# Interface mutations in a nanobody designed against UPF0235 protein A3F75_12855

The starting design was a nanobody modelled against the UPF0235 protein A3F75_12855 from Betaproteobacteria, which it met with both its CDR loops and its framework.

Target sequence: MLSWYQTGGDGVTIHVHAQPGARRTEVIGLHGDCVKLRLASPPVDGKANACLIEFLARRLGVKRSQVTITRGTGSRRKTVFVAVARLQPAVLLEQEDEQA

Starting binder sequence: QVQLVESGGGLVQAGGSLRLSCAASGRTFNILLSGWFRQAPGKEREFVAVVETSGGSTDYAHSVKGRFTISRDNAKNTVYLQMNSLKPEDTAVYYCAVLKEVPSDENGKYWGQGTQVTVSS

Structure prediction before any mutation:
Amino acid sequence: MLSWYQTGGDGVTIHVHAQPGARRTEVIGLHGDCVKLRLASPPVDGKANACLIEFLARRLGVKRSQVTITRGTGSRRKTVFVAVARLQPAVLLEQEDEQA
Amino acid sequence: QVQLVESGGGLVQAGGSLRLSCAASGRTFNILLSGWFRQAPGKEREFVAVVETSGGSTDYAHSVKGRFTISRDNAKNTVYLQMNSLKPEDTAVYYCAVLKEVPSDENGKYWGQGTQVTVSS
């Protein structure tokens, strides 16, 4: 079990440090016990959260409704729950293919 | 900032073993996570295994769990992948990656060049 996520019976909890205002949404490293992401969104209240949810749902292959920010909705440090058992969050570290 | 040099790939018969190595050099003190990914012909790159520098916590793709073991020698800044009970579907280019602590760095994710592993039946 890695420091930036915990697996439970009902799903996976992921610790995220999110930085809006980027040109592309991407994982860029770690920040403490969080995976650090840049978000292609304005640094505006709910837009960064929506961008994060969309990115995670796409990259993890789950529905948006299965991704919930349970803590830190107004903070760069967020706790995200994904209601899918046997999820492998380390797939987020794969290089994103943006050529298509 | 970080250079990754992979080695240990090759041709092996099904059921055999290989050990991959990835040596990191340069500004390596803040590497927090190391991992292996692979890309088979005609497929997308997929996660294989990761290990944390501190505490040595690991995770594995479901398809390799129990057969592959990732480990890290912190003194040498080298991550290993021991691959046992190899199958033809393990044939791929294997890539090493590291993630750094990124308080001020624009990009803290680095990739190696890849090493070919071919498992014949």

Residues are numbered sequentially along each chain, not by an antibody scheme. The binder's CDR3 lay along the target strand running from E26 to H31, pairing with the backbone of I28 and L30. CDR2 met the target's N-terminal L2, S3 and Y5. Binder framework residues F37, F47 and W111 covered the target's helical A90, V91 and L93 and the following E94 and Q95.

All structures and binding effects described here were computed, not measured. Each candidate was made from the best design so far and compared with it.

## 1. G108→V + K109→W

In CDR3, G108 paired with the backbone of target I28, and K109 hydrogen-bonded to the backbone of target V27 and L93. In the model, these mutations appeared to leave the nanobody far worse at binding, and they were dropped. V108 made no stable contact, and W109 lay against target Q95. Losing the bonds to the target's backbone probably loosened this end of the loop.

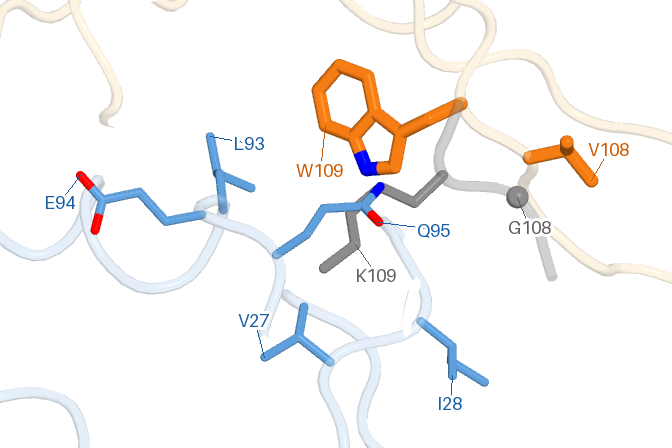
G108→V + K109→W near target V27, I28, L93 and Q95, with old side chains gray, new ones orange and target residues blue. These views use one predicted model apiece and draw its polar contacts as dashes; the discussion ignores those that don't recur across predictions.

## 2. N107→D

N107 in CDR3 only grazed target I28. The predicted change in binding was negligible, so the starting design stayed. D107 formed a salt bridge with target R38 but also sat near the negatively charged target E26, and attraction and repulsion may have cancelled.

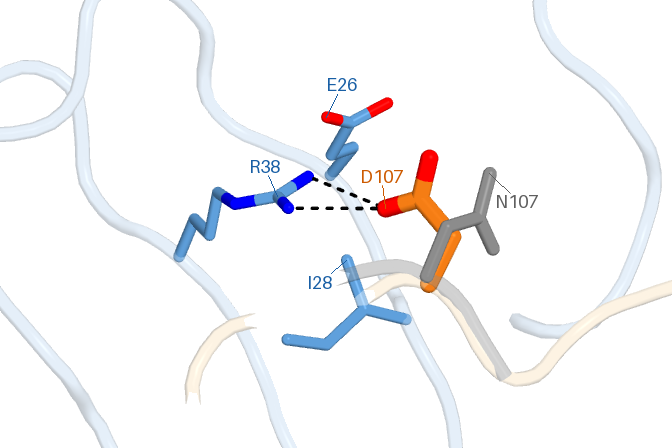
N107→D beside target E26, I28 and R38.

## 3. E52→M + E106→Y

E52 in CDR2 rested on target L2 and S3, hydrogen-bonding to the serine's backbone and side chain. E106 in CDR3 brushed target I28 and R38. In this variant the predicted interaction was greatly weakened, and neither mutation was kept. The binder could not be placed reliably. Methionine cannot reproduce glutamate's hydrogen bonds, a plausible cause, though the tyrosine may have contributed.

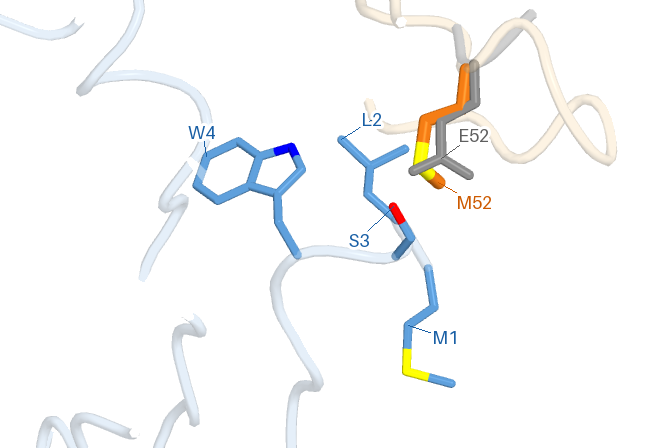
E52→M, overlaid on the earlier pose, beside target M1, L2, S3 and W4.

## 4. L33→Y + P103→L

L33 in CDR1 contacted target L2, while P103 in CDR3 lightly touched target H31 and K36. Predicted binding suffered, and the pair was discarded. Y33 hydrogen-bonded to target S3 and met W4 and L30, and binder L103 reached target H31. However, binder E52 lost its packing with target L2, and binder H62 its bonds to target R86 and Q88. The larger side chains may have shifted the binder.

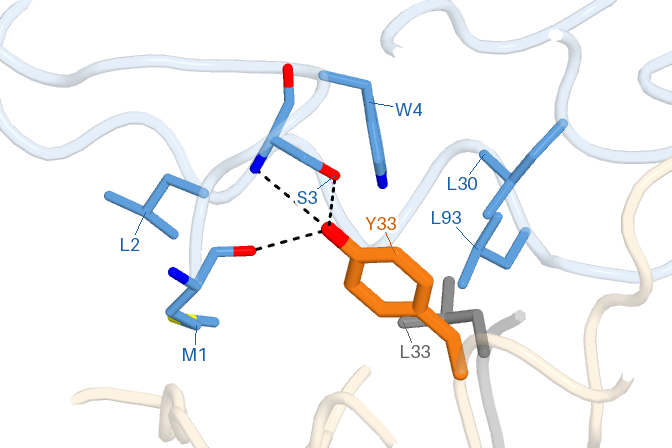
L33→Y among target L2, S3, W4 and L30.

## 5. P103→V

The same proline, in marginal contact with target H31 and K36, was changed alone. The model suggested that this left the nanobody better at binding, and it became the best design so far. The V103 backbone hydrogen-bonded to target K36, although some contacts elsewhere were lost, including that of binder E101 with target H31. Removing proline's ring probably let the backbone settle more favorably against the target.

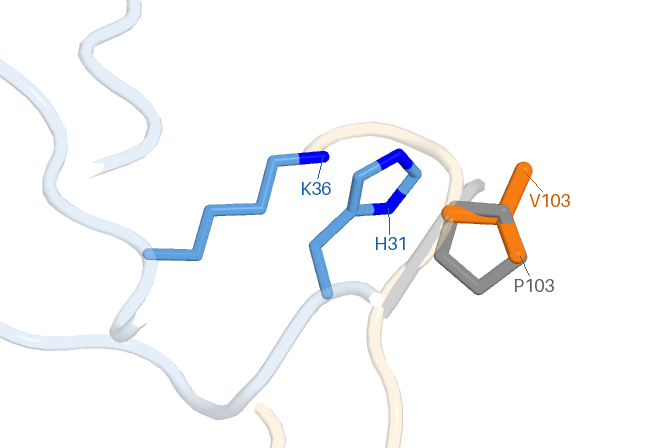
P103→V next to target H31 and K36.

## 6. L33→P + D59→A + D105→M

L33 now only skimmed target L2, W4, L30 and L93. D59 in CDR2 hydrogen-bonded to target Y5, and the backbone of D105 in CDR3 to target R38. The computed effect was a large decrease in binding, and the candidate was dropped. No dependable pose emerged. Alanine cannot supply the bond to target Y5, and proline may have distorted CDR1, but the effects could not be separated.

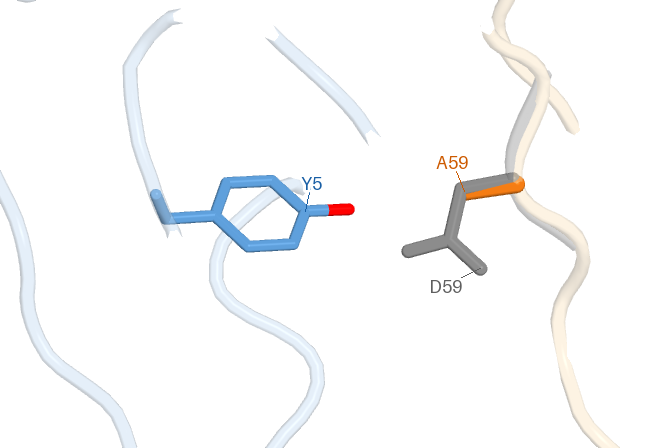
D59→A, overlaid on the earlier pose, with target Y5.

## 7. L32→P + V50→N + D59→Q

L32 in CDR1 lay against target L30, V50 in CDR2 lay against target L2, and D59 bonded to target Y5. The modelled interaction was much weakened, and the set was not retained. P32 and Q59 kept their partners, but N50 left target L2, and binder E52 lost its bond to the backbone of target S3. A polar amide may have suited this hydrophobic spot poorly, though it was not tested alone.

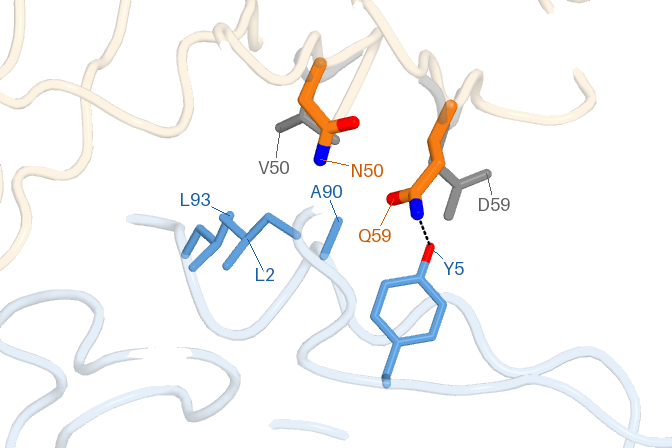
V50→N + D59→Q with target L2, Y5, A90 and L93.

## 8. L32→V

L32, which touched target L30, was shortened to valine. Predicted binding was essentially unaffected, and leucine stayed. V32 still reached target L30, and binder L33 drew closer to target L30 and L93. The position apparently did not need leucine's full length.

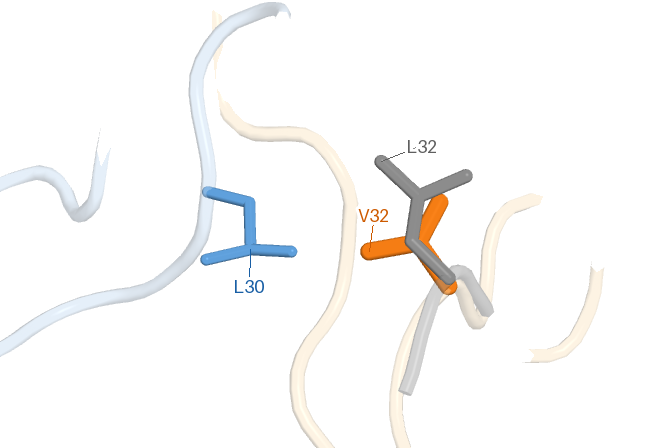
L32→V against target L30.

## 9. L33→V + L99→F

L33 sat loosely among target L2, W4, L30 and L93, while L99 in CDR3 contacted target G29, L30 and L93. In the model, the pair appeared to make the nanobody a better binder, and both mutations were carried forward. V33 nestled against target L2 and L30, and F99 against target L30 and L93. One smaller and one larger side chain may together have fitted this hydrophobic patch more closely.

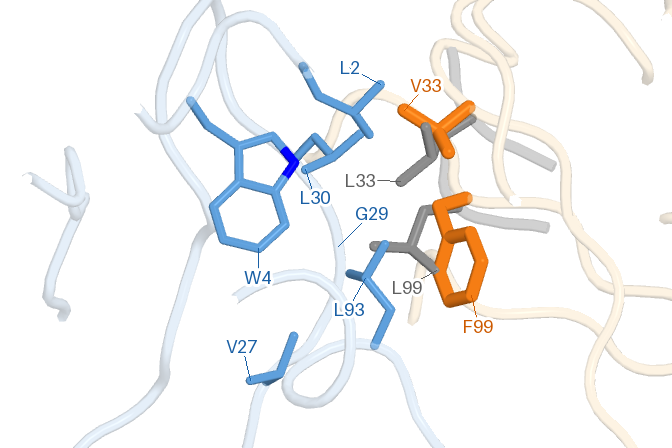
L33→V + L99→F around target L2, G29, L30 and L93.

## 10. T58→K + D59→T + K109→R

T58 in CDR2 paired with the backbone of target M1, and D59 bonded to target Y5. K109 lay on target V27 and I28, bonding to the V27 backbone. The predicted change in binding was a steep decrease, and all three were rejected. R109 kept those contacts and added a salt bridge to target E26, but K58 and T59 lost their hydrogen bonds. The CDR2 losses probably outweighed the gain.

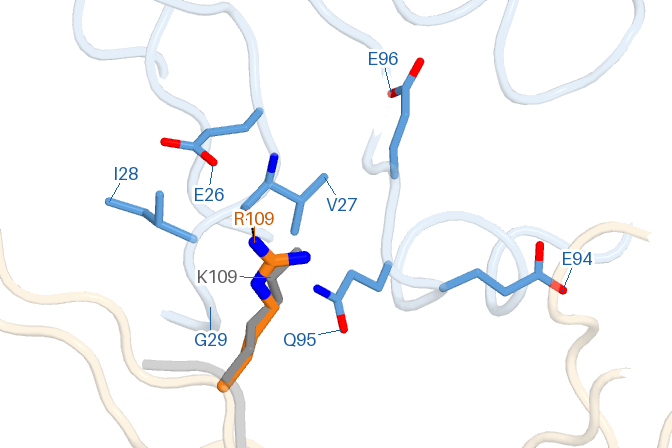
K109→R near target E26, V27 and I28.

## 11. L32→K + S104→G + N107→D

L32 contacted target L30, the backbone of S104 in CDR3 bonded to target K36, and N107 grazed target I28 and R38. In this variant the predicted interaction was strengthened, making it the best design so far. K32 and G104 preserved the old contacts. D107 sat near the like-charged target E26, which gained a salt bridge from binder K109. Since N107→D alone had been neutral in the starting design, the benefit may have come from the other mutations or the combination, perhaps through a more flexible loop.

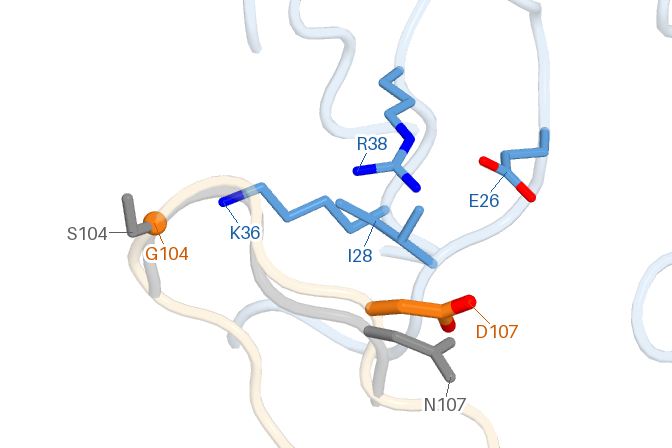
S104→G + N107→D with target E26, I28, K36 and R38.

## 12. S57→T + V103→T + G104→L

S57 in CDR2 brushed target M1 and L2, and the backbones of V103 and G104 both bonded to target K36. Computed binding suffered, and the mutations were dropped. T57 packed against target M1 and L104 kept its bond, but T103 lost its own. Binder D105 traded its backbone bond with target R38 for a salt bridge. CDR3 may therefore have followed the target less closely.

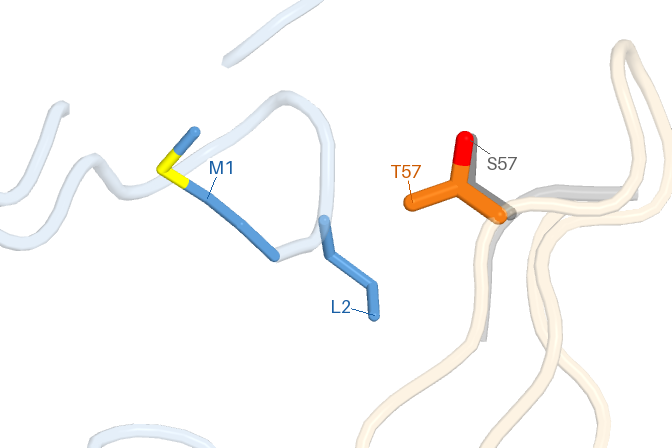
S57→T beside target M1 and L2.

## 13. V33→S + D107→E

V33 rested on target L2 and L30, and D107 lay near target E26. The model indicated that these mutations left the nanobody worse at binding, so neither was kept. S33 scarcely reached target L30. E107 was clear of target E26, but binder K109 lost its salt bridge there. That loss and the reduced hydrophobic packing were both plausible causes.

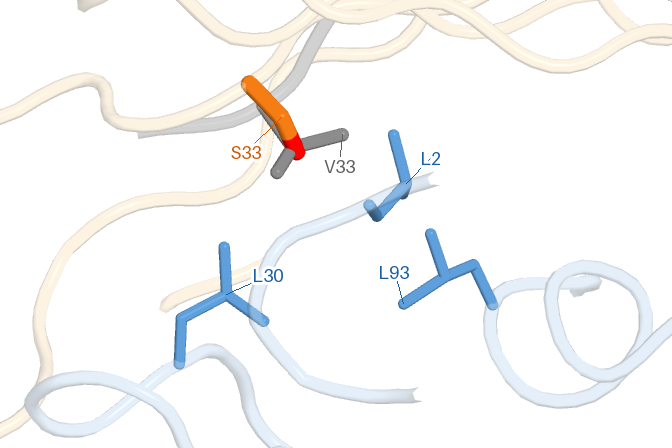
V33→S with target L2, L30 and L93.

## 14. D59→E

D59, hydrogen-bonded to target Y5, was lengthened by one methylene group. The calculation showed no appreciable change in binding, and aspartate remained. E59 kept the bond to target Y5 and added one to Q88. Retaining the carboxylate probably explained the tolerance, while the extra bond brought no evident benefit.

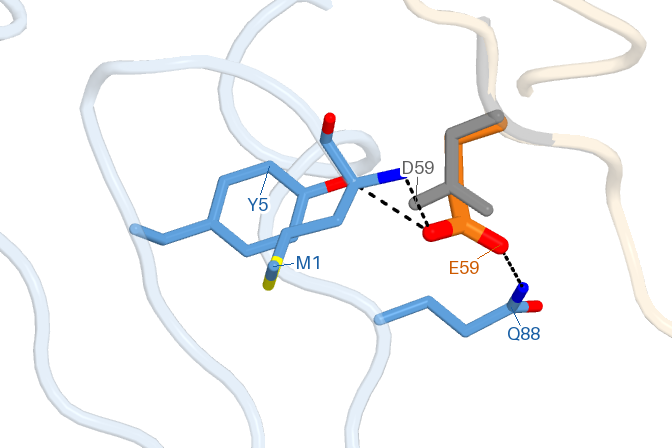
D59→E near target M1, Y5 and Q88.

## 15. S57→I + V102→N

S57 lightly touched target M1 and L2. V102 in CDR3 lay against target I28 and K36, with its backbone bonded to target L30, H31 and K36. The predicted interaction was sharply weakened, and the candidate was discarded. I57 met target L2 and N102 retained most contacts, but binder V103 lost its bond to target K36, and binder K109 its salt bridge. A polar residue at position 102 may have unsettled CDR3, although the contacts only partly explained so large a drop.

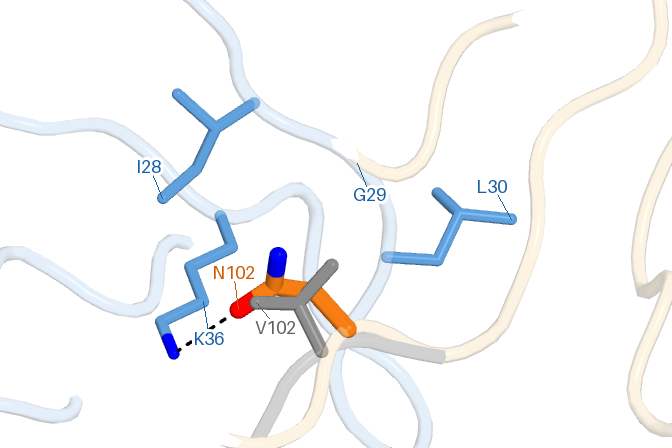
V102→N among target I28, G29, L30 and K36.

## 16. D59→L + F99→G + V103→G

D59 bonded to target Y5, F99 covered target L30 and L93, and the V103 backbone bonded to target K36. Predicted binding suffered severely, and none was carried forward. The model found no trustworthy arrangement of the complex. Losing a carboxylate and an aromatic ring while making CDR3 more flexible could have undermined several regions at once.

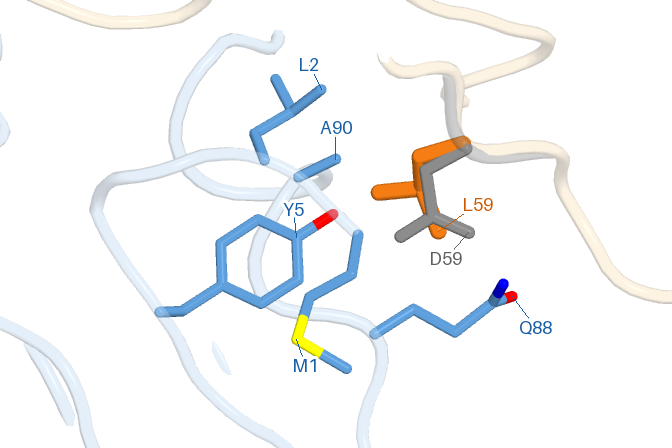
D59→L, overlaid on the earlier pose, near target L2, Y5 and Q88.

## 17. D59→W + K100→T

D59 bonded to target Y5, and K100 in CDR3 paired with the backbone of target L30. As modelled, the mutations left the nanobody much worse at binding, and they were rejected. T100 kept the pairing, whereas W59 leaned on target Y5 without a hydrogen bond. Binder V33 lost its packing with target L2, and binder F99 with target L30, suggesting that the bulky indole may have displaced the binder.

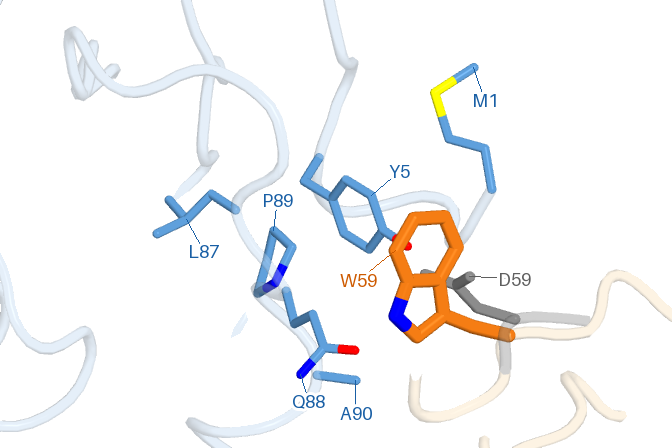
D59→W beside target Y5, Q88 and A90.

## 18. G108→Y

G108 shared a backbone hydrogen bond with target I28. The predicted change in binding was a large decrease, and glycine stayed. Y108 spread over target V27, I28 and G29, but the backbone bond disappeared. Binder F37 also lost its packing with target L93, and binder R45 its contacts with target Q95. The site probably had too little room for the ring.

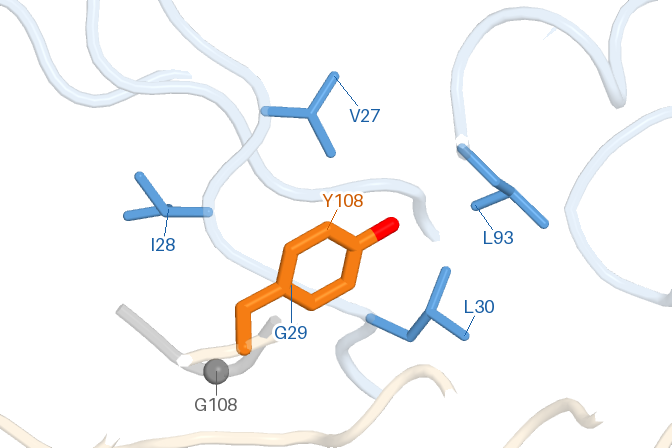
G108→Y against target V27, I28 and G29.

## 19. E52→N + D105→Q + E106→Y

E52 contacted target L2 and hydrogen-bonded to S3, the D105 backbone bonded to target R38, and E106 grazed target I28 and R38. In this variant the computed interaction was weakened, and it was not adopted. Q105 kept its bond and touched target Q19, while Y106 remained peripheral. N52 only brushed target M1, probably because it was too short to reach S3.

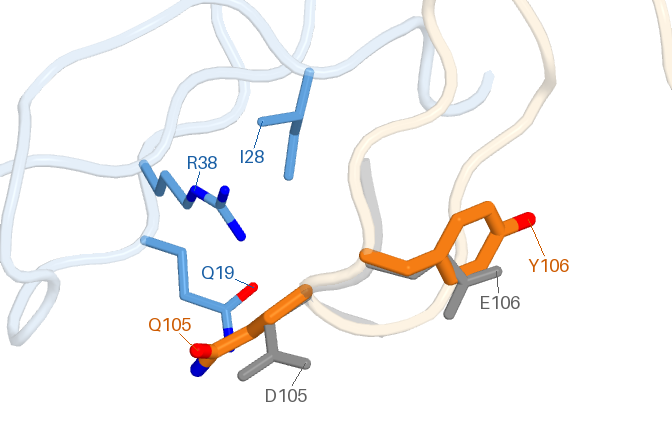
D105→Q + E106→Y with target Q19, I28 and R38.

## The final design

Candidate 11 was the best overall, with predicted binding far better than that of the start. It carried L32→K + L33→V + L99→F + P103→V + S104→G + N107→D, and its interface was modelled with confidence.

Final binder sequence: QVQLVESGGGLVQAGGSLRLSCAASGRTFNIKVSGWFRQAPGKEREFVAVVETSGGSTDYAHSVKGRFTISRDNAKNTVYLQMNSLKPEDTAVYYCAVFKEVVGDEDGKYWGQGTQVTVSS

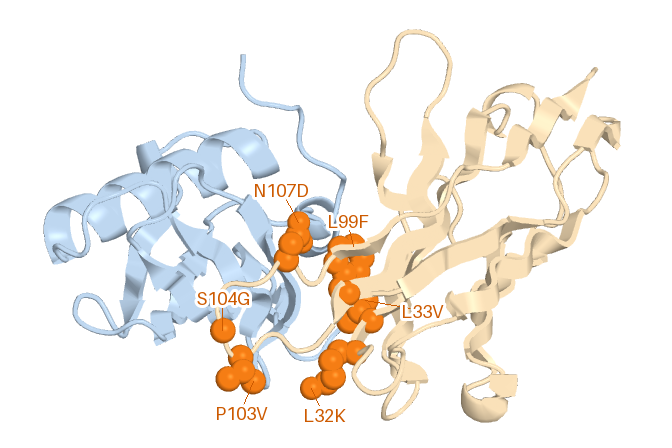
The final complex, with the target pale blue, the binder pale orange and side chains that differ from the start as orange spheres.

## What the target wants from a binder

The predictions favored a CDR3 whose backbone could bond to target I28, L30, K36 and R38. Glycine at binder position 108 and valine at 103 had support from single mutations. Binder V102 supplied packing, and K109 a positive charge beside target E26.

The patch of target L2, L30 and L93 was best served by nonpolar side chains of fitting size, namely binder V33, V50 and F99, with framework F37, F47 and W111 covering the helical region and the loop after it. Target S3 and Y5 were best matched by carboxylates: glutamate at binder position 52, and aspartate or glutamate at 59. Binder position 32 was more permissive, accommodating leucine, valine or lysine.

The predictions disfavored bulk at binder position 108. They also disfavored candidates that removed either CDR2 carboxylate or put small polar residues at 33, 50 or 102, although those changes always came with others. New contacts were generally no substitute for the backbone pairing and the bonds to target S3 and Y5.